The target is a uracil-DNA glycosylase-like domain-containing protein from Bacteroidales.

Target sequence: MNAEFAKTLRRRLYPLYESLIQSVKGFSYSKAFFCMQWGRNFPESEHAGILFVGRATNGWITDEEDIDVLFGNTADRIFNRDDQMQWVENSEGNNNGYNSRRSAFWRVIKRVSEYYYPEDWSSYIAWSNVCKVAPFNGGNPNNELYYAQLETCLKILEIEIEQLSPRIIVFLTGENWVQDFLSYLNHENYDQAIECKSWGEYKSTAYLIKNTIMICSEHPQGKNENLHSKAIIDIINDLK

Starting minibinder sequence: VILSSDEFTDEEIDEILDKMWANYDNLGKGIFEFYFELDGEDYFGVLFMFEDYDELFVQNEDGEWIDLFDKN

Backbone model:
């Protein structure tokens, strides 16, 4: 991605993250603020590349809540970090600290991504979450934190998608986490799935929303990763 | 003492995971023992499933445990 992408994205996101910080100030525990990460080789063409979207971060870089730190130039910044997607591959097999091999979420993303990008796979994809705020010490936001951030997170995700312009979005969230976001992104009727693949007792469902293929799937934890990744790959290959 | 996974390639680790999943669509949290064959050798494996991370171990011929997700 070129320097103008990051500059424009920062300009659009900064006021939304100011609003986000205010919307969650009433919670007494430490919070982690998350910003989309994109690979250095993410396709620059419009409507190209794959964006993976999770529920929320499980721990993150800092518990800072000062916008000028989060969007600043220090190691505590969340925006436009030096090692955005590279940390995922670099953390594979770590004995000390985070180890992406222990994450079903990252194992499924790796399998899907390596099918299309067999070398340096993390550099060719982007990653976001529907919830931009989570408890700092890990876990998902509860309902109170979810709804406090929801209105602002809807707008943030829309801007992330508009600026990144991916061909494919894969939501690895389960339906309960994504339905408000899909409704917001498509103010028109999207209940007509263009493809659905069953894998065991689960399914992955694709919708076409404004020339973007949006695949709604399960959170990978505790589910057959071969069947899950194959279902996603089959959908992408069918709809290319 | 648990040993690191230097003796297994990433491809072999993925194959071991695939063999564990061969009989299941899903698993809840817990400890899951399984037996598998790789390159003509029989192995005993244990998967620990937590809420947001997993541990996968294989027992070698000497009875030592190898952490397949851990590198030296």
């Amino acid at each position: 991605m070129n320097a103008e992408f990051a500059k424009t994205l920062r300009r659009r996101l900064y006021p939304l993250y100011e609003s986000l910080i205010q919307s969650v100030k009433g919670f007494s525990y430490s919070k982690a603020f998350f910003c989309m990460q994109w690979g250095r080789n993410f396709p620059e063409s419009e409507h190209a590349g794959i964006l993976f979207v999770g529920r929320a971060t499980n721990g993150w870089i800092t518990d800072e809540e000062d916008i000028d730190v989060l969007f600043g130039n220090t190691a505590d910044r969340i925006f436009n970090r030096d090692d955005q997607m590279q940390w995922v591959e670099n953390s594979e097999g770590n004995n000390n600290g985070y180890n992406s091999r222990r994450s079903a979420f990252w194992r499924v993303i790796k399998r899907v991504s390596e099918y299309y990008y067999p070398e340096d796979w993390s550099s060719y994809i982007a990653w976001s979450n529907v919830c931009k705020v989570a408890p700092f010490n890990g876990g998902n936001p509860n309902n109170e934190l979810y709804y406090a951030q929801l209105e602002t997170c809807l707008k943030i995700l829309e801007i992330e998608i508009e600026q990144l312009s991916p061909r494919i979005i894969v939501f690895l969230t389960g339906e309960n986490w994504v339905q408000d976001f899909l409704s917001y992104l498509n103010h028109e009727n999207y209940d007509q799935a263009i493809e659905c693949k069953s894998w065991g007792e689960y399914k992955s469902t694709a919708y076409l929303i404004k020339n973007t293929i949006m695949i709604c799937s399960e959170h990978p934890q505790g589910k057959n990763e071969n069947l899950h990744s194959k279902a996603i790959i089959d959908i992408i290959n069918d709809l290319k | 003492v648990i040993l690191s996974s230097d003796e297994f390639t990433d491809e072999e680790i993925d194959e071991i995971l695939d063999k564990m999943w061969a009989n299941y669509d899903n698993l809840g949290k817990g400890i899951f023992e399984f037996y598998f064959e790789l390159d003509g050798e029989d192995y005993f494996g244990v998967l620990f499933m937590f809420e947001d991370y997993d541990e996968l171990f294989v027992q070698n011929e000497d009875g030592e445990w190898i952490d397949l997700f851990d590198k030296n």

Every structure and outcome here is computed, so "gain" and "loss" describe predictions rather than measured affinities.

## Mutant 1: L17→I

Q: L17, in the binder's first helix, only grazes the target's R107, R111 and E225. What happens with L17→I?

A: Predicted affinity rises. I17 brushes the same residues and the target's R101, while the binder's D14 loses a backbone hydrogen bond to R111. The branched side chain may fit this spot better, though such light contacts do not establish why. This mutant becomes the incumbent, the best design so far and the base for further replacements.

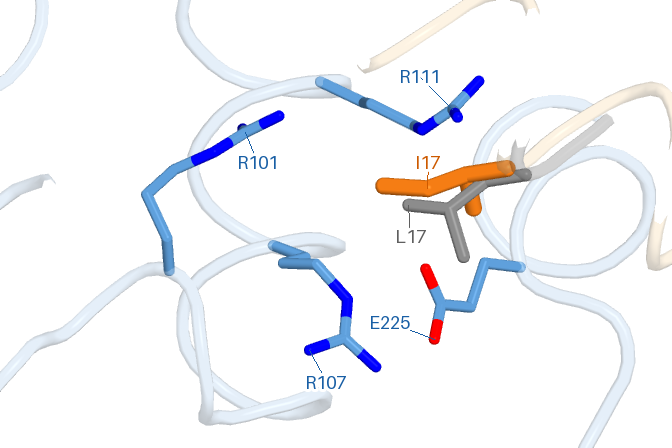
L17→I near target R101, R107, R111 and E225, with the old side chain gray, the new one orange and target residues blue. In every panel, a dashed line is a polar contact in that particular model; the text goes by what most predictions agree on, which may be fewer bonds.

## Mutant 2: I16→V and L47→F

Q: Neither I16 in the binder's first helix nor L47 in its second strand keeps steady contact with the target. What do I16→V and L47→F do together?

A: The pair is predicted to stabilize the complex. V16 stays out of contact, and F47 just reaches the target's R107. The binder's S5 gains a hydrogen bond to target R101, and D10 forms salt bridges with R101 and K110, while D14 loses its bridge to R101. Altered packing within the binder may shift the helix, but neither replacement can be credited alone. Both join the incumbent.

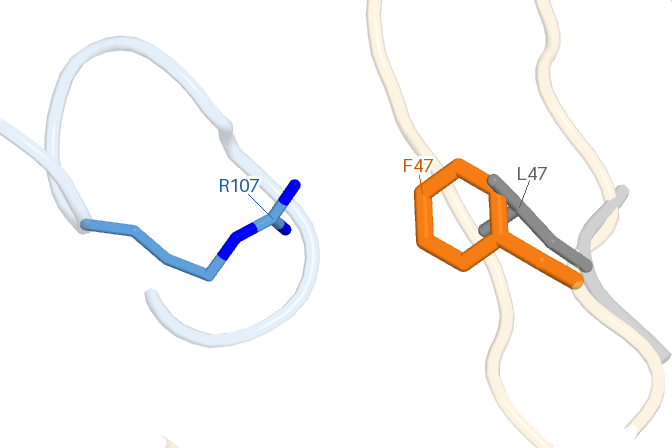
L47→F beside target R107.

## Mutant 3: M49→T

Q: M49, in the binder's second strand, rests against the target's G222. How does M49→T fare?

A: It is expected to reduce affinity. T49 makes a hydrogen bond to the target's Q221 but gives up the packing on G222. Glycine leaves its backbone exposed, and a long, flexible methionine probably covers that surface better than a short polar residue.

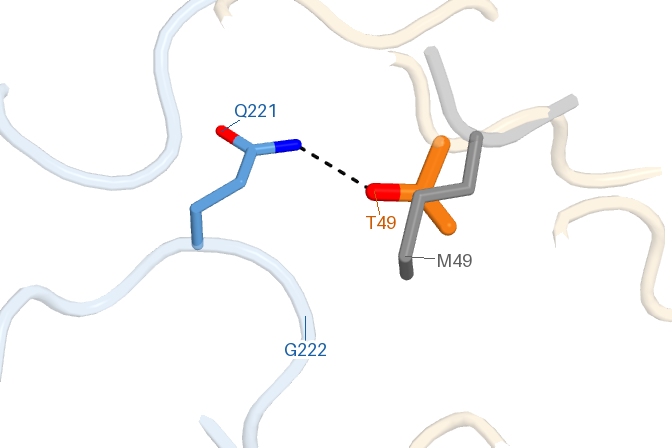
M49→T beside target Q221 and G222.

## Mutant 4: F69→L

Q: F69, in the binder's C-terminal loop, lies against the target's R101, R102 and R107 and makes a backbone hydrogen bond to N99. What follows from F69→L?

A: A large predicted loss. L69 keeps the N99 bond and the contacts with R101 and R102, but no longer packs against R107. An aromatic ring offers arginines a broad face and cation–π attraction, which leucine probably cannot replace with hydrophobicity alone.

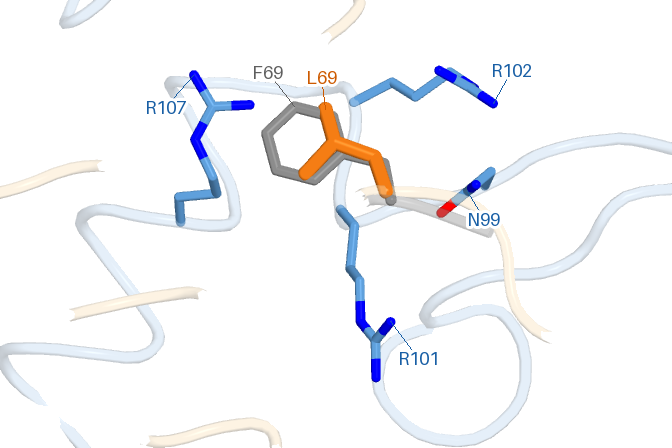
F69→L among target N99, R101, R102 and R107.

## Mutant 5: D54→F

Q: D54, in the binder's third strand, forms a salt bridge with the target's R107, a hydrogen bond to Q221 and a backbone-to-backbone bond with R102. It also sits near the like-charged E225. What does D54→F do?

A: It is predicted to destabilize the complex severely. The model finds no reliable binding arrangement, so there are no new contacts to interpret. Phenylalanine can supply neither the charge nor the side-chain hydrogen bond, and its bulk may crowd this polar site.

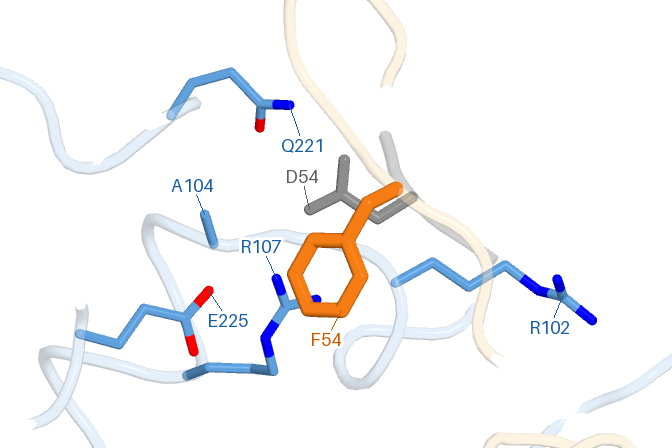
D54→F laid onto the earlier design's pose, with target R102, A104, R107, Q221 and E225.

## Mutant 6: K71→L

Q: K71, near the binder's C-terminus, bonds backbone to backbone with the target's G93. It rests against G93 and R101, whose positive charge it shares. What is the effect of K71→L?

A: Predicted affinity falls. L71 keeps both interactions with G93 but loses the packing on R101. The binder's S5 and D10 also let go of R101, although D14 gains a salt bridge there. Any relief from charge repulsion seems to be outweighed by these rearrangements.

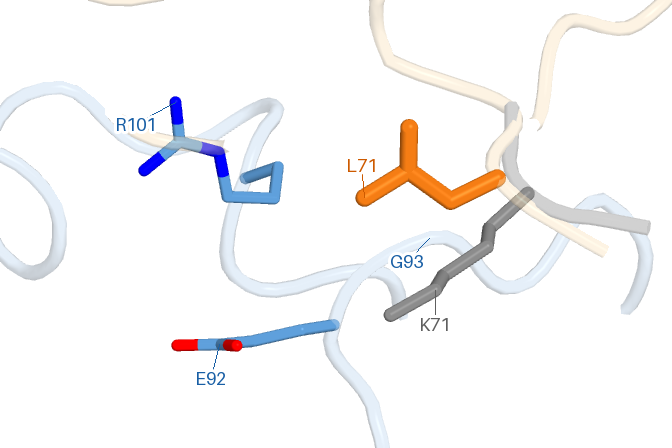
K71→L near target E92, G93 and R101.

## Mutant 7: F69→Y and K71→Y

Q: In the same binder loop, F69 nestles among the target's R101, R102 and R107, and K71 touches G93 and R101. How do F69→Y and K71→Y fare together?

A: The combination is expected to reduce affinity. Y69 trades packing on R107 for a hydrogen bond to it, and Y71 lies against the target's E92, G93 and R101. Elsewhere, the binder's D54 loses its hydrogen bond to Q221, and L68 its backbone bond to R101. The tyrosines may disturb their neighbors' fit, though their separate effects are unknown.

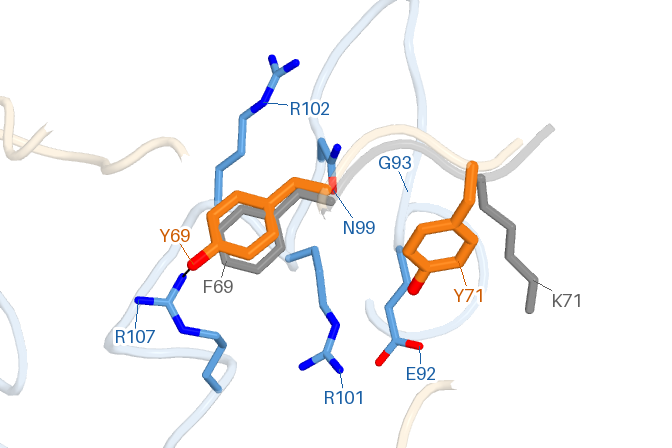
F69→Y and K71→Y with target E92, G93, N99, R101, R102 and R107.

## Mutant 8: E51→K

Q: E51, in a binder loop, makes only glancing contact with the target's Q221. What happens when E51→K reverses its charge?

A: The result is a predicted loss. K51 skims the target's G139 and Q221, and its binder neighbor D52 loses a hydrogen bond to N58. A positive charge may be a poor match for this arginine-rich face, even without a close encounter.

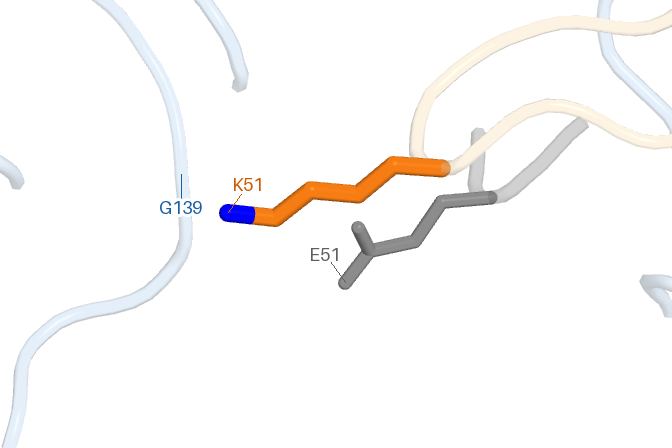
E51→K near target G139.

## Mutant 9: D25→S and M49→N

Q: The binder's loop residue D25 rests on the target's G200 and bonds backbone to backbone with N224, while M49 covers G222. What comes of D25→S with M49→N?

A: Together they are predicted to destabilize the complex. S25 keeps the backbone bond but loses G200, and N49 swaps packing on G222 for a hydrogen bond to Q221. This echoes M49→T, suggesting that short polar residues suit position 49 poorly, but D25→S may also contribute.

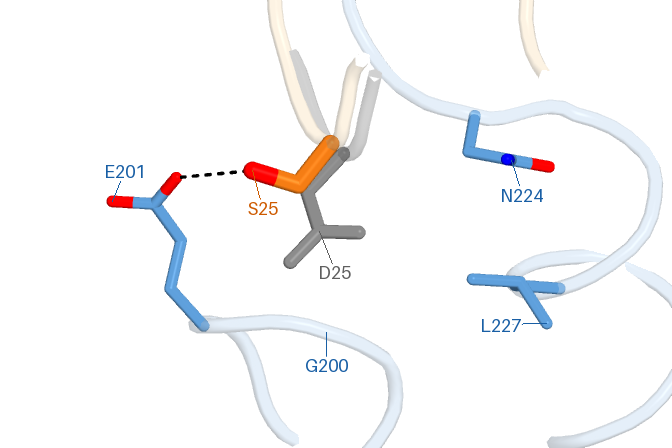
D25→S with target G200, E201, N224 and L227.

## Mutant 10: I17→N

Q: The incumbent's helix residue I17 lightly touches the target's R107, R111 and E225. How does I17→N compare?

A: Predicted affinity drops. N17 forms a hydrogen bond to E225, while the binder's S5 loses its bond to R101. Since leucine also fares worse than isoleucine, both shape and hydrophobicity seem to matter here. The new bond may not repay the cost of taking a polar group out of water.

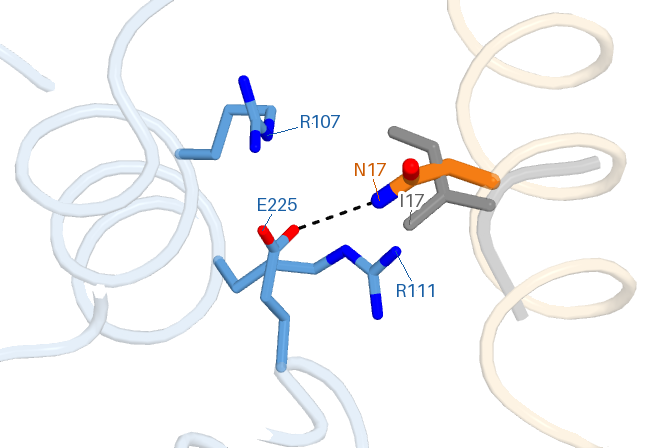
I17→N near target R107, R111 and E225.

## Mutant 11: L68→F

Q: L68, in the binder's C-terminal loop, makes a backbone hydrogen bond to the target's R101. What does L68→F change?

A: It brings a predicted loss. F68 has no lasting contact with the target, and the binder's S5 also loses R101, though D14 gains a salt bridge to it. The larger ring may shift the loop, showing how a side chain can matter even where the backbone makes the contact.

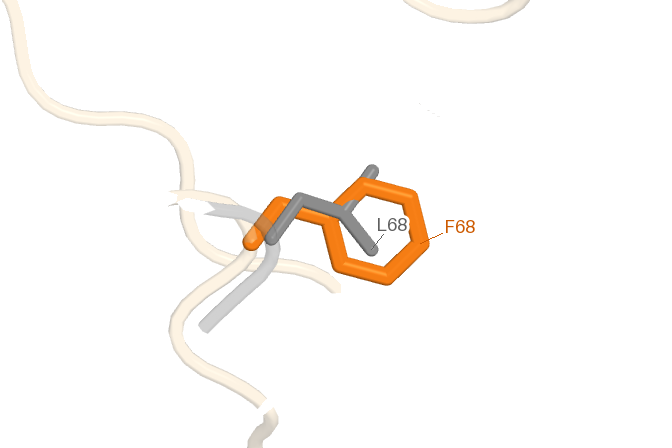
L68→F, with no target residue close enough to be drawn.

## Mutant 12: D10→H and E51→A

Q: D10, in the binder's first helix, forms salt bridges with the target's R101 and K110, near the like-charged E92 and E114. E51 grazes Q221. What is the effect of D10→H with E51→A?

A: The pair is expected to reduce affinity. H10 rests against R101 without either salt bridge, and A51 still only brushes Q221. Removing acidic groups opposite a basic surface is a plausible cause, though the loss cannot be assigned to one replacement.

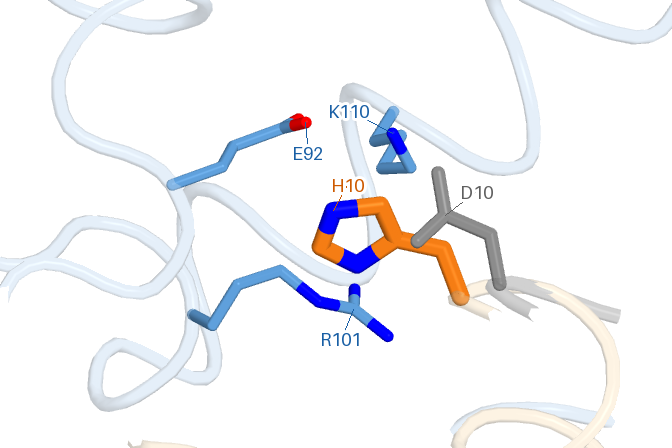
D10→H with target E92, R101 and K110.

## Mutant 13: Y24→E

Q: Y24, in the loop after the binder's first helix, makes a backbone hydrogen bond to the target's N224. What happens with Y24→E?

A: The replacement is expected to enhance affinity. E24 has no steady target contact, but the binder's W21 gains hydrogen bonds to E225 and the backbone of K223, and its L27 now packs against K223. The benefit is probably indirect, with the loop settling so that these neighbors fit better. Y24→E joins the incumbent.

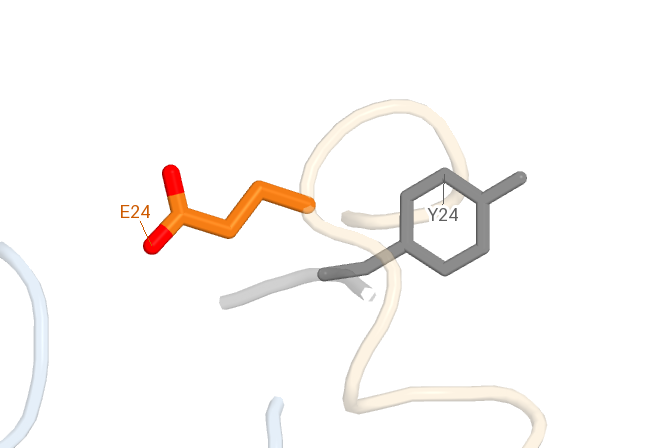
Y24→E, with no target residue near enough to be shown.

## Mutant 14: S4→P

Q: S4, in the binder's N-terminal loop, has no lasting contact with the target. What does S4→P do?

A: Predicted affinity is essentially unchanged. P4 also stays clear, and the binder's K71 picks up packing on the target's R101. Proline's rigidity seems to matter little here, and the incumbent keeps serine.

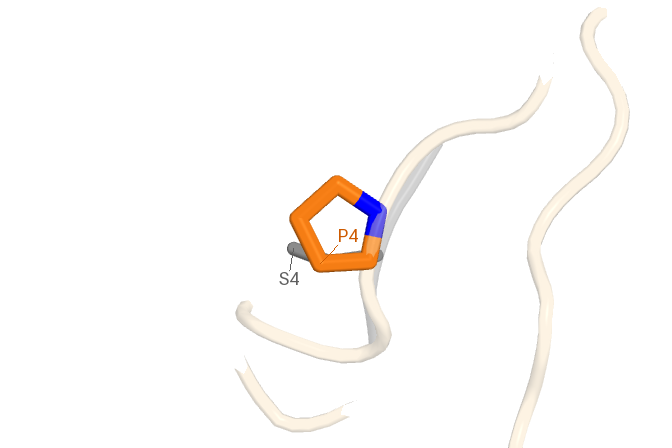
S4→P, with no target residue in drawing range.

## Mutant 15: Y53→A

Q: Y53, in the binder loop just before D54, lies against the target's R102. How does Y53→A fare?

A: It is predicted to be about neutral. A53 only skims R102 and Q221, and the binder's W21 loses its bond to K223 while K71 gains packing on R101. Unlike the ring at 69, this one appears dispensable despite touching an arginine. With no predicted gain, the incumbent stands.

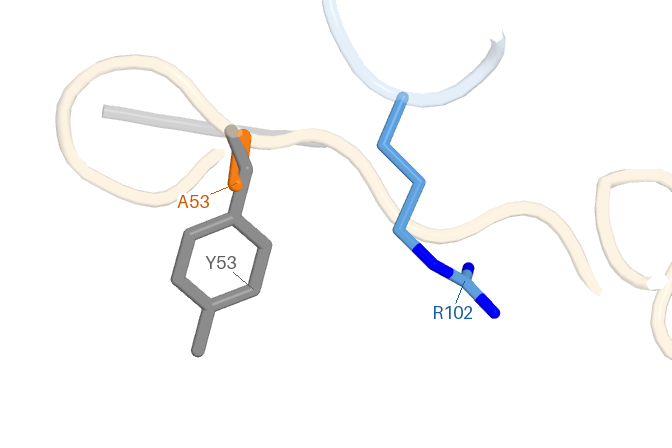
Y53→A beside target R102.

## Mutant 16: L27→M

Q: The binder's loop residue L27 packs against the target's K223 and N224. What follows from L27→M?

A: Predicted affinity falls. M27 makes no steady target contact, and the binder's W21 loses its hydrogen bonds to K223 and E225, along with its packing on E225. Compact, branched leucine may brace this patch better than flexible methionine.

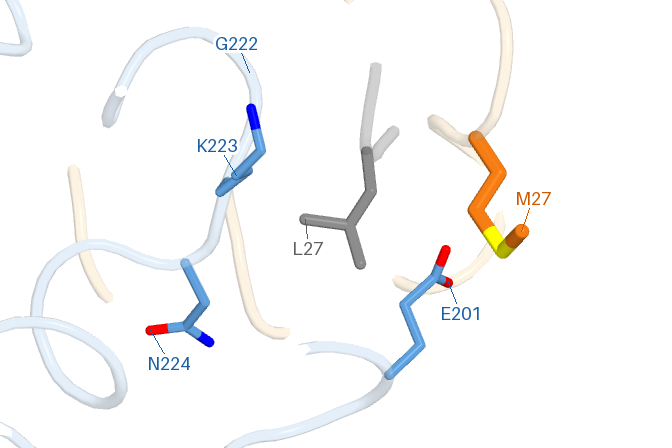
L27→M with target E201, G222, K223 and N224.

## The best design and what the target wants

The best design is mutant 13, carrying I16→V, L17→I, Y24→E and L47→F, a large predicted gain over the start.

Final sequence: VILSSDEFTDEEIDEVIDKMWANEDNLGKGIFEFYFELDGEDYFGVFFMFEDYDELFVQNEDGEWIDLFDKN

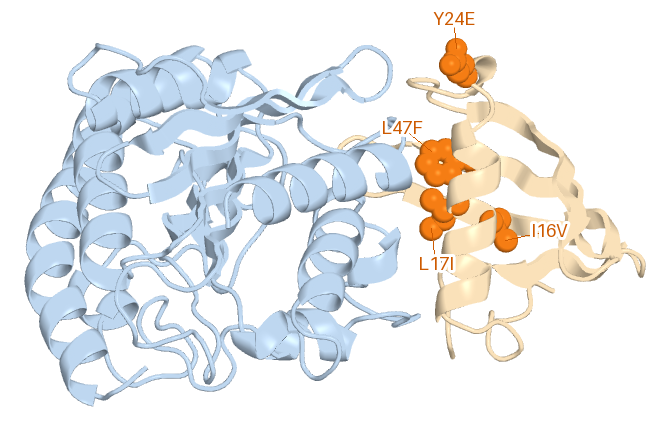
The whole final complex, with the target pale blue, the binder pale orange and side chains that differ from the start as orange spheres.

The predictions favor a binder that meets the target's basic patch with acids and a well-placed aromatic ring. Binder D54, paired with R107 and Q221, and F69, among R101, R102 and R107, are the positions whose replacements bring the largest predicted losses. Binder D10, D14, D18 and D67 add salt bridges to target R101, R102, K110 and R111, though none is tested alone.

Along the target's Q221–E225 stretch, the models favor nonpolar side chains at binder I17, L27 and M49, with W21 supplying both packing and hydrogen bonds. Glutamate at 24 seems to help indirectly, and the V16 and F47 pair may too. L68 and K71 are best kept, while positions 4 and 53 tolerate the replacements tried.

The predictions argue against bulk in place of D54, leucine in place of F69, a positive charge at 51, and trading nonpolar contact at 17 or 49 for a new hydrogen bond.